Redesigning an antibody Fv against a DUF86 domain-containing protein

The starting design was an antibody Fv set against a helical face of a DUF86 domain-containing protein from Cytophagales. All structures and effects described here were computed from predicted interfaces, not measured.

Target: MTAYTQQLEEFIQDVLITIHANIRDLEEKKSFADPEEHDYIDGRLFSYIEMMAVLRASARDAGIDPAAIGL

Starting design: VH: QVQLVQSGAEVKKPGASVKVSCKASGYNFAIFAYNWVRQATGQGLEWMGGMDLAEGETGYAQKFQGRVTMTTNTAISTAYMELSSLRSEDTAVYYCVRLMIYYLDGLWRAFLHPWGQGTLVTVSS VL: QSVLTQPPSASGTPGQRVTISCSGSSSNIGRSSVSWYQQLPGTAPKLLIYSNKLRLSGVPDRFSGSKSGTSASLAIGGLQSEDEADYYCAAPDDSNPLETVFGGGTRLTVL

This is the structural model for those sequences.
């Protein structure tokens, strides 16, 4: 495994950790948010779900099993 | 505005086929998953099949295997469901709906939003 | 026959609290989220609750959802006449995430 390949794997894992943390934070915040904030939180959460779908499609196109990397 | 708009009501004879269209607007159609769900008068919701356009996967309920085909035309953001060899018991309202899926903290999260308005298919002799 | 079990009917008077149960298994509710749908007469179902307890924007806070083990519950407080509808629970199938498993539906009557 090359140093470049290892750097890419670490980069992807860092990105996914951040995305998952943001989704978790949005779900938690919605449990306590005022109703007037619900449109904003839903908009953000749905955008992250769309991003996860893009990442899954890209992984499969690259011959990577999405489940193997937490997609 | 995110929405799914379906083709109009159809009246068919037994043995015929029907093809229902479902046009998406307000979002990127090709990266999501979709369900087709039907409901006979006075009955519950019945899953017919699903499509994951991002992964290129399609699956049908066993009950409809061999009679249903689900396709898309991504250039016009439209999904199709075709049901063949129609019988009177296929009389129902047919819905297309976007399936939102994500994984978090060891659990799959999934929900159906938005729903199409429904397409009544009546099969009568 | 539905995989998720709901009572076929429920009723209450205006102002009361009504609870609708949804019983599943480890292959659906036990390993995944529950969503709830309201279907008014002659209309398509509409999402009320997603991810067990999150209300969709525009849904009144008198609607609440919960999940415990392989069961889920929808509660409607401060019951109003416009709440008269059919209610469905749903969850994804553990082995096929494209498959949605539905409850049989509960007809809520406001007396």
């Amino acid at each position: 495994m090359t140093a470049y390949t290892q750097q890419l794997e670490e980069f992807i894992q860092d990105v996914l950790i951040t995305i998952h943390a943001n989704i978790r934070d949005l779900e938690e915040k919605k449990s306590f948010a005022d109703p007037e904030e619900h449109d904003y939180i839903d908009g953000r959460l749905f955008s992250y779900i769309e991003m996860m779908a893009v990442l899954r499609a890209s992984a499969r196109d690259a011959g990577i099993d999405p489940a193997a990397i937490g997609l | 505005q995110v929405q799914l708009v379906q083709s109009g009501a159809e009246v068919k004879k037994p043995g015929a086929s029907v093809k229902v269209s479902c046009k998406a607007s307000g979002y990127n159609f090709a990266i999501f998953a979709y369900n087709w769900v039907r409901q006979a008068t006075g009955q519950g919701l019945e899953w017919m099949g699903g499509m994951d356009l991002a992964e290129g996967e399609t699956g049908y309920a066993q009950k409809f295997q061999g009679r249903v085909t689900m396709t898309t035309n991504t250039a016009i953001s439209t999904a199709y469901m075709e049901l063949s060899s129609l019988r009177s018991e296929d009389t129902a309202v047919y819905y297309c709906v976007r399936l939102m899926i994500y994984y978090l903290d060891g659990l799959w999260r999934a929900f159906l939003h938005p729903w199409g308005q429904g397409t009544l298919v009546t099969v009568s002799s | 026959q539905s995989v998720l079990t709901q009572p076929p009917s429920a009723s209450g008077t205006p102002g009361q609290r009504v609870t609708i149960s949804c019983s599943g298994s480890s292959s659906n509710i036990g390993r995944s989220s529950v969503s709830w749908y309201q279907q008014l007469p002659g209309t398509a179902p509409k999402l009320l609750i997603y991810s067990n307890k999150l209300r969709l924007s525009g849904v009144p806070d008198r609607f609440s959802g919960s999940k415990s083990g392989t069961s889920a519950s929808l509660a409607i407080g401060g019951l109003q006449s416009e709440d008269e509808a059919d209610y469905y629970c749903a969850a994804p199938d553990d082995s096929n995430p494209l498959e949605t498993v539905f409850g049989g539906g509960t007809r809520l009557t406001v007396l």

Binder residues are marked HC (heavy chain) or LC (light chain) and numbered sequentially along each chain; unmarked residues belong to the target.

CDR-H3 lay across the target's helices. HC M100 and HC F111 covered F46 and I49, HC Y102 reached I23, E27 and I49, and HC D105 and HC R109 formed salt bridges with R24 and E27. CDR-H1 met E50 and V54, while the light chain faced K30 and the stretch from H38 to F46.

In trial 1, the binder bearing HC F111V + LC L54Y was predicted to bind less strongly. HC F111 had covered F46 and I49, and LC L54, in CDR-L2, had rested against E27. The variant could not be placed reliably, so its contacts were unknown, though valine may have been too short for the hydrophobic patch. The starting design remained the running best.

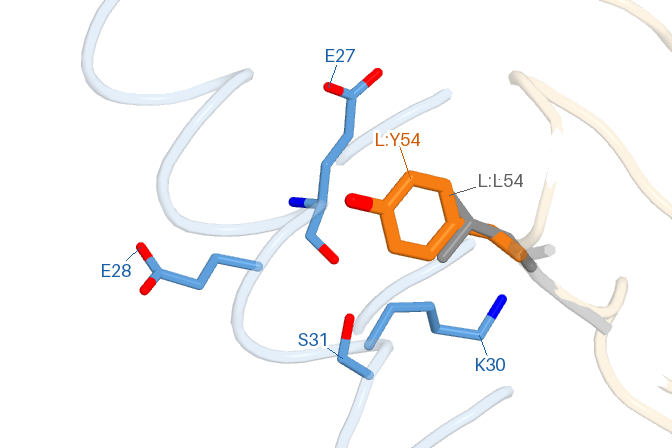
LC L54Y beside target E27, E28, K30 and S31, with the old side chain gray, the new one orange and target residues blue. These views use one predicted model apiece and draw its polar contacts as dashes; the text goes by what most predictions agree on, which may be fewer bonds.

In trial 2, the modelled interface for HC E55W + LC L54R was worse than that of the running best. HC E55, in CDR-H2, had lain against R60, and tryptophan gave up a charge complementary to that arginine. Arginine at LC 54 might have suited E27, but no dependable pose emerged to show it.

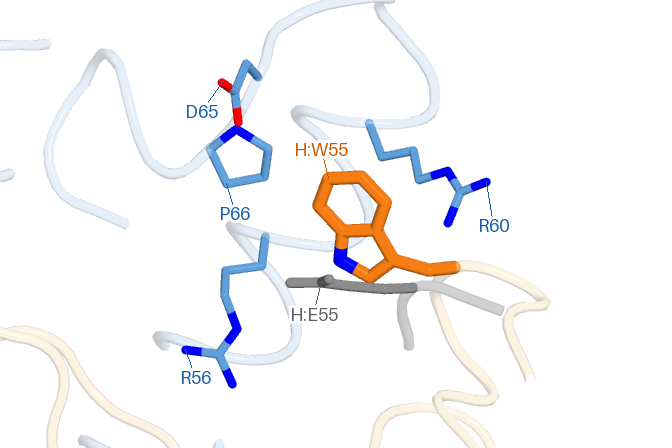
HC E55W with target R56, R60, D65 and P66.

With HC Y102K + LC unchanged + HC L104A, trial 3 was expected to bind far less avidly. HC Y102 had hydrogen-bonded to E27 while contacting I23 and I49, and HC L104 had leaned on H20, I23 and R24. The new pose was uncertain, but both changes plausibly stripped nonpolar surface from around I23.

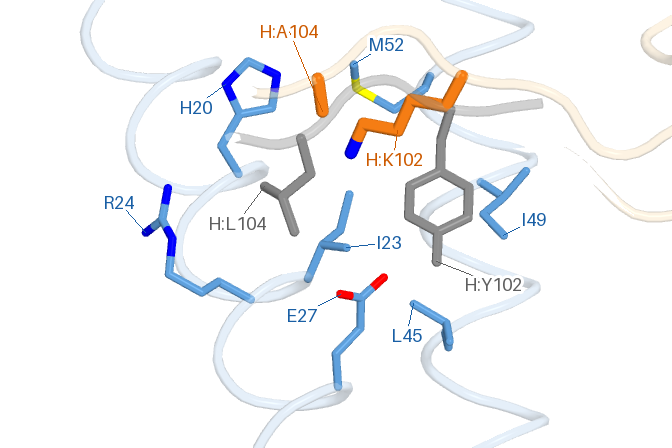
HC Y102K + HC L104A, overlaid on the earlier pose, with target residues including I23, R24, E27 and I49.

Bearing HC Y103L + LC L56E, the binder of trial 4 had weaker predicted binding. HC Y103, in CDR-H3, had only grazed H20, whereas LC L56, in CDR-L2, had sat against F46. No clear binding mode was found; a carboxylate would probably be a poor neighbor for that aromatic ring.

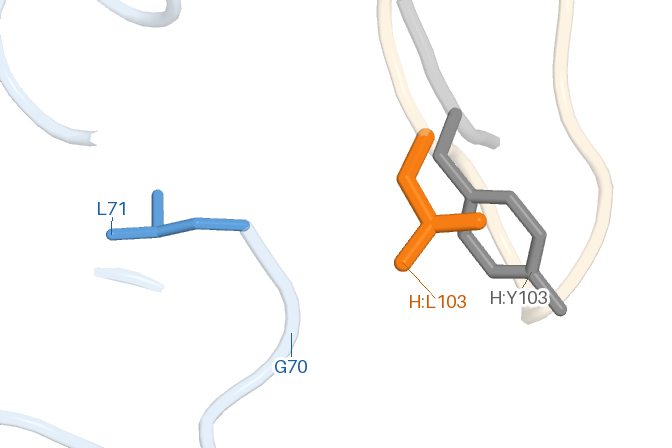
HC Y103L near target G70 and L71.

In trial 5, HC F32L + HC Y102R gave a computed interface far worse than that of the running best. HC F32, in CDR-H1, had rested on E50. Although the model settled on no pose, arginine at HC 102 could in principle pair with E27 yet would hardly reproduce a ring's fit against I23 and I49.

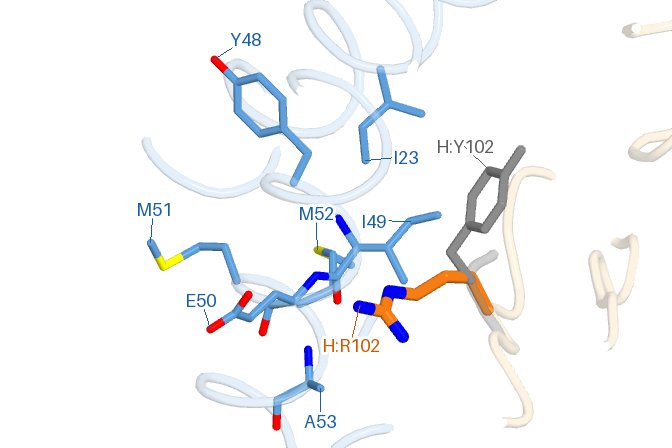
HC Y102R, overlaid on the earlier pose, with target residues including I23, I49 and M52.

With HC F111N + LC Y50L, in trial 6, predicted binding fell steeply. LC Y50, a framework residue bordering CDR-L2, had hydrogen-bonded to K30 and D42 and lain against L45 and F46. The variant's position was unresolved, but leucine offers no hydroxyl, and both changes removed rings that had flanked F46.

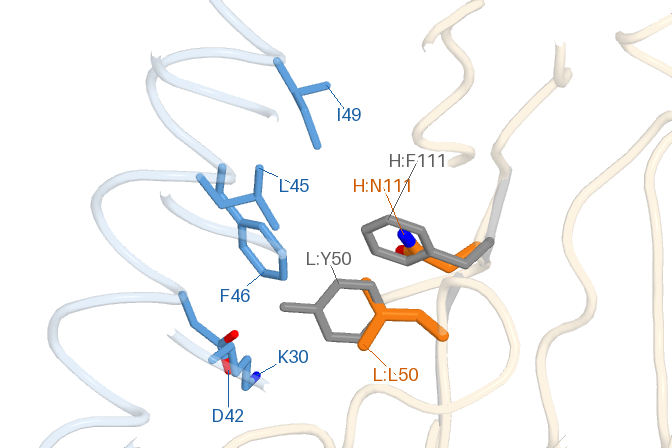
LC Y50L + HC F111N, overlaid on the earlier pose, with target K30, D42, L45, F46 and I49.

In trial 7, the binder carrying LC L54I + LC S57Y was predicted to bind much less strongly. LC S57 had nestled against H38 and D39, hydrogen-bonding to D39 and, through a backbone bond, to D42. Tyrosine may have crowded this site, and isoleucine changed the shape presented to E27, but without a trustworthy pose both explanations were tentative.

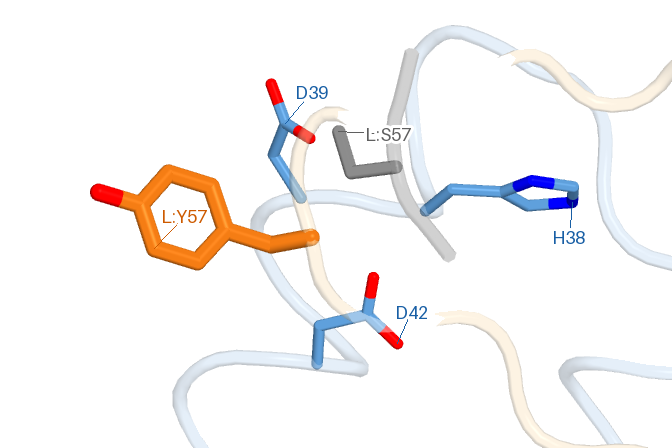
LC S57Y with target H38, D39 and D42.

In trial 8, the modelled interface for HC L104M + HC D105E was about equal to that of the running best. Methionine still met H20, I23 and R24, and glutamate kept the salt bridge to R24, although HC Y102 lost touch with I23. This part of CDR-H3 apparently tolerated side chains of similar chemistry. The pair was not kept.

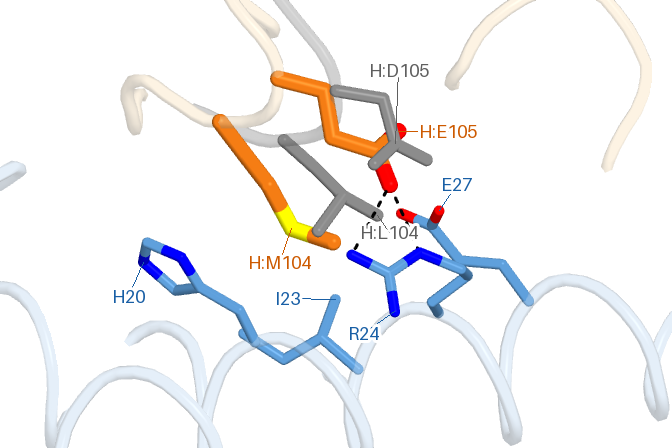
HC L104M + HC D105E with target H20, I23, R24 and E27.

With HC Y102G + LC Y50R, the binder of trial 9 was expected to bind far less avidly. Glycine removed the side chain spanning I23, E27 and I49, and arginine put a positive charge where tyrosine had bonded to the positively charged K30. Either could explain the result, and the complex could not be modelled with confidence.

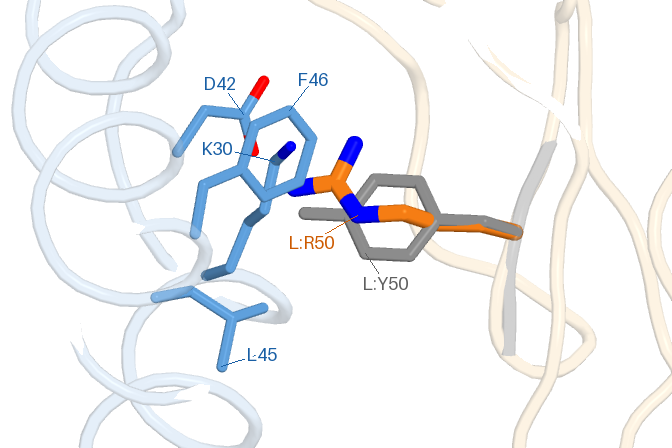
LC Y50R, overlaid on the earlier pose, with target K30, D42, L45 and F46.

Bearing HC W108V + LC S57E, in trial 10, the binder showed reduced predicted affinity. HC W108, in CDR-H3, had lain against R56, which valine might not reach. Glutamate at LC 57 brought a longer, acidic side chain toward D39 and D42, inviting repulsion, though no reliable pose confirmed this.

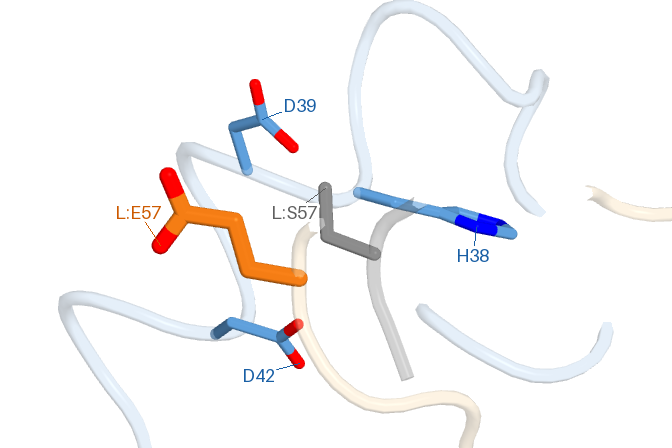
LC S57E with target H38, D39 and D42.

In trial 11, the computed interface for HC I31V + HC H113Y was better than that of the running best. In CDR-H1, isoleucine had touched E50 and V54; valine instead met A53 and V54, a wholly nonpolar pair. In CDR-H3, tyrosine kept histidine's contact with F46, perhaps offering it a broader aromatic surface. Their separate contributions were unknown, and both were carried forward.

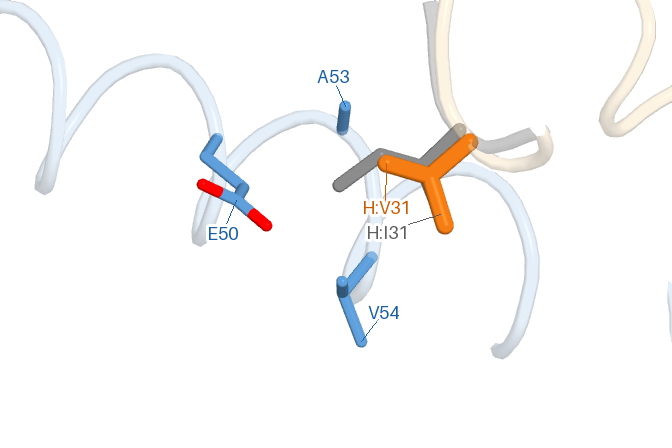
HC I31V with target E50, A53 and V54.

With HC G56R + LC R55Q, in trial 12, the binder was expected to bind more avidly. HC G56, in CDR-H2, had made no lasting contact, whereas arginine formed a salt bridge with target D61. In CDR-L2, glutamine retained the backbone hydrogen bond to K30 and added contact with H38; shedding a positive charge near K30 may also have helped. This variant became the running best.

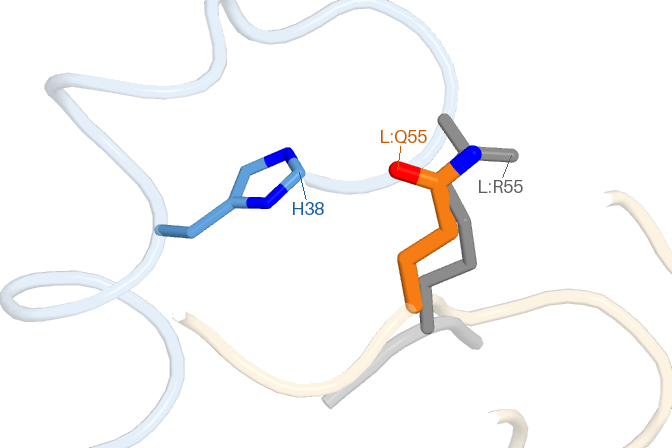
LC R55Q with target H38.

In trial 13, the binder bearing HC V31Y + HC Y102F was predicted to bind far less strongly. Tyrosine at HC 31 kept V54 but lost A53. Phenylalanine at HC 102 kept only I49, losing I23 and the hydrogen bond to E27, which LC S51 now bonded instead. HC L104 also left R24, and LC Q55 left H38. Every replacement of HC Y102 had accompanied a large predicted loss, suggesting that ring and hydroxyl both mattered, although none was tested alone.

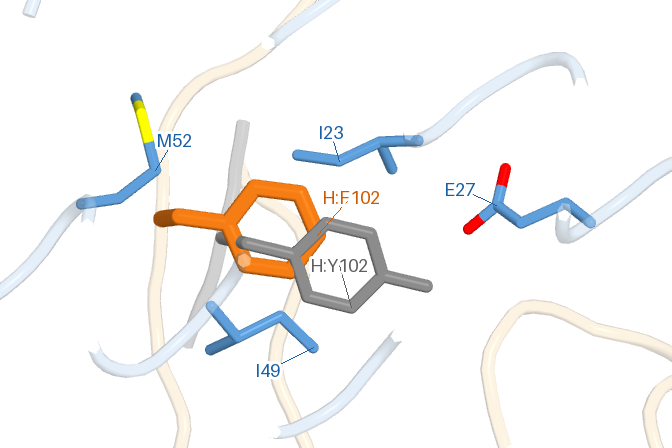
HC Y102F with target I23, E27, I49 and M52.

In trial 14, the modelled interface for HC A54V + HC I101M roughly matched that of the running best. Valine, in CDR-H2, added target R56 to alanine's contact with A57. Methionine, in CDR-H3, only brushed I49, where isoleucine had brushed I49 and R56. The bridge from HC R56 to target D61 disappeared, possibly offsetting the added packing. Neither change was retained.

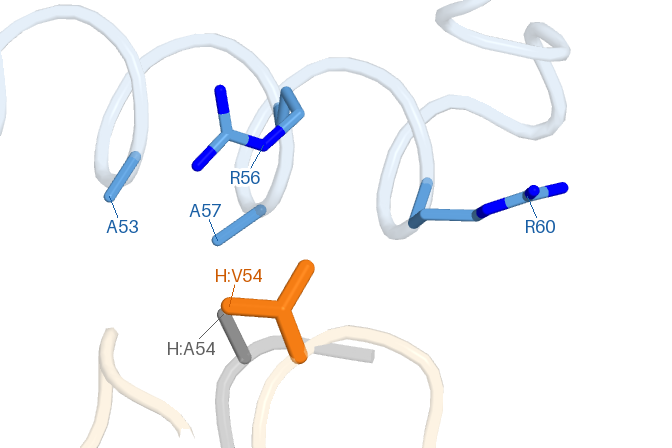
HC A54V with target A53, R56, A57 and R60.

With LC Y50F + LC L54R, in trial 15, expected binding was much weaker. Phenylalanine lost the hydrogen bonds to K30 and D42 and kept contact only with L45. Arginine gave up leucine's contact with K30 but hydrogen-bonded to S31 and the backbone of E27. Those new bonds evidently did not compensate. As with leucine and arginine at LC 50, the loss of the tyrosine's hydroxyl was a plausible cause.

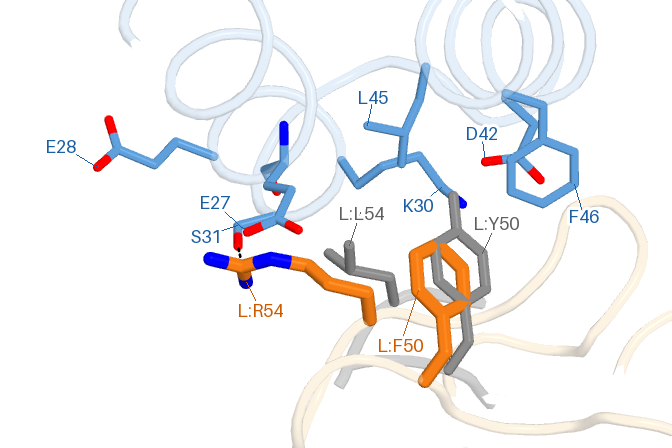
LC Y50F + LC L54R with target residues including E27, K30, S31, D42, L45 and F46.

Bearing HC Y103L + LC S57R, the binder of trial 16 had far lower predicted affinity. Leucine touched G70, where tyrosine had skimmed H20. Arginine kept the contacts with H38 and D39 and the backbone bond to D42, and formed a salt bridge with D39. These contacts did not explain the loss. Since tyrosine, glutamate and arginine all appeared in poorer designs, LC 57 may simply need a small residue.

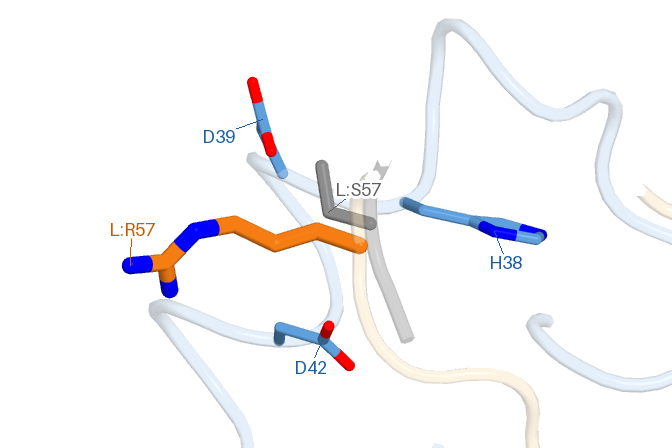
LC S57R with target H38, D39 and D42.

In trial 17, the computed interface for HC Y34H + HC I101K improved on that of the running best. Neither tyrosine nor histidine at HC 34, in CDR-H1, held a contact with the target, and lysine only brushed I49. Elsewhere, HC N28 gained contact with E50, and HC R56 lost its bridge to target D61. Direct contacts offered little explanation; the loops may have settled differently. Both changes were carried forward.

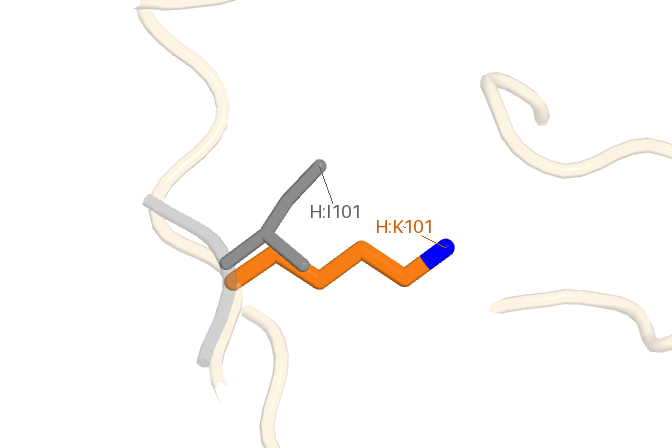
HC I101K, with no target residue close enough to be drawn.

With LC K53N + LC S95A, in trial 18, the binder was expected to bind much as before. Asparagine, like lysine, only skimmed S31 from CDR-L2, and neither residue at LC 95, in CDR-L3, engaged the target. Such peripheral positions probably had little influence, and the running best stood.

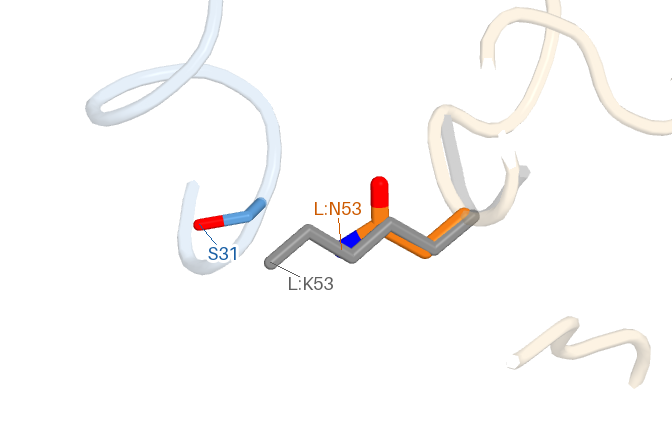
LC K53N beside target S31.

The best design overall was that of trial 17, carrying HC I31V + HC Y34H + HC G56R + HC I101K + HC H113Y + LC R55Q. Its interface was confidently modelled, and its predicted binding was far better than that of the start.

Final design: VH: QVQLVQSGAEVKKPGASVKVSCKASGYNFAVFAHNWVRQATGQGLEWMGGMDLAERETGYAQKFQGRVTMTTNTAISTAYMELSSLRSEDTAVYYCVRLMKYYLDGLWRAFLYPWGQGTLVTVSS VL: QSVLTQPPSASGTPGQRVTISCSGSSSNIGRSSVSWYQQLPGTAPKLLIYSNKLQLSGVPDRFSGSKSGTSASLAIGGLQSEDEADYYCAAPDDSNPLETVFGGGTRLTVL

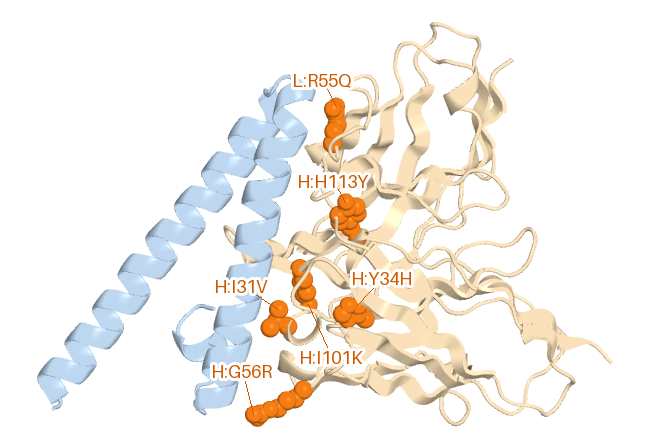
The final complex, with the target pale blue, the binder pale orange and the side chains that differ from the start as orange spheres.

Because changes came in pairs, the preferences of single positions remained inferences. The predictions favored nonpolar and aromatic cover for F46 and I49, supplied by HC M100, HC F111, HC Y113 and LC L56. They favored tyrosines where nonpolar surface bordered charge: HC Y102 across I23, E27 and I49, and LC Y50 across K30, D42, L45 and F46. The better designs also had a small serine at LC 57 beside D39, a compact valine at HC 31 against A53 and V54, and glutamine at LC 55 beside H38.

Around this core, the models favored leucine or methionine at HC 104 and complementary charges: an acid at HC 105 for R24, HC R109 for E27, and HC E55 for target R56 and R60. They argued against replacing either tyrosine, even with phenylalanine, shrinking HC F111, enlarging LC S57 or putting an acid against F46. An added salt bridge or hydrogen bond did not by itself ensure better predicted binding.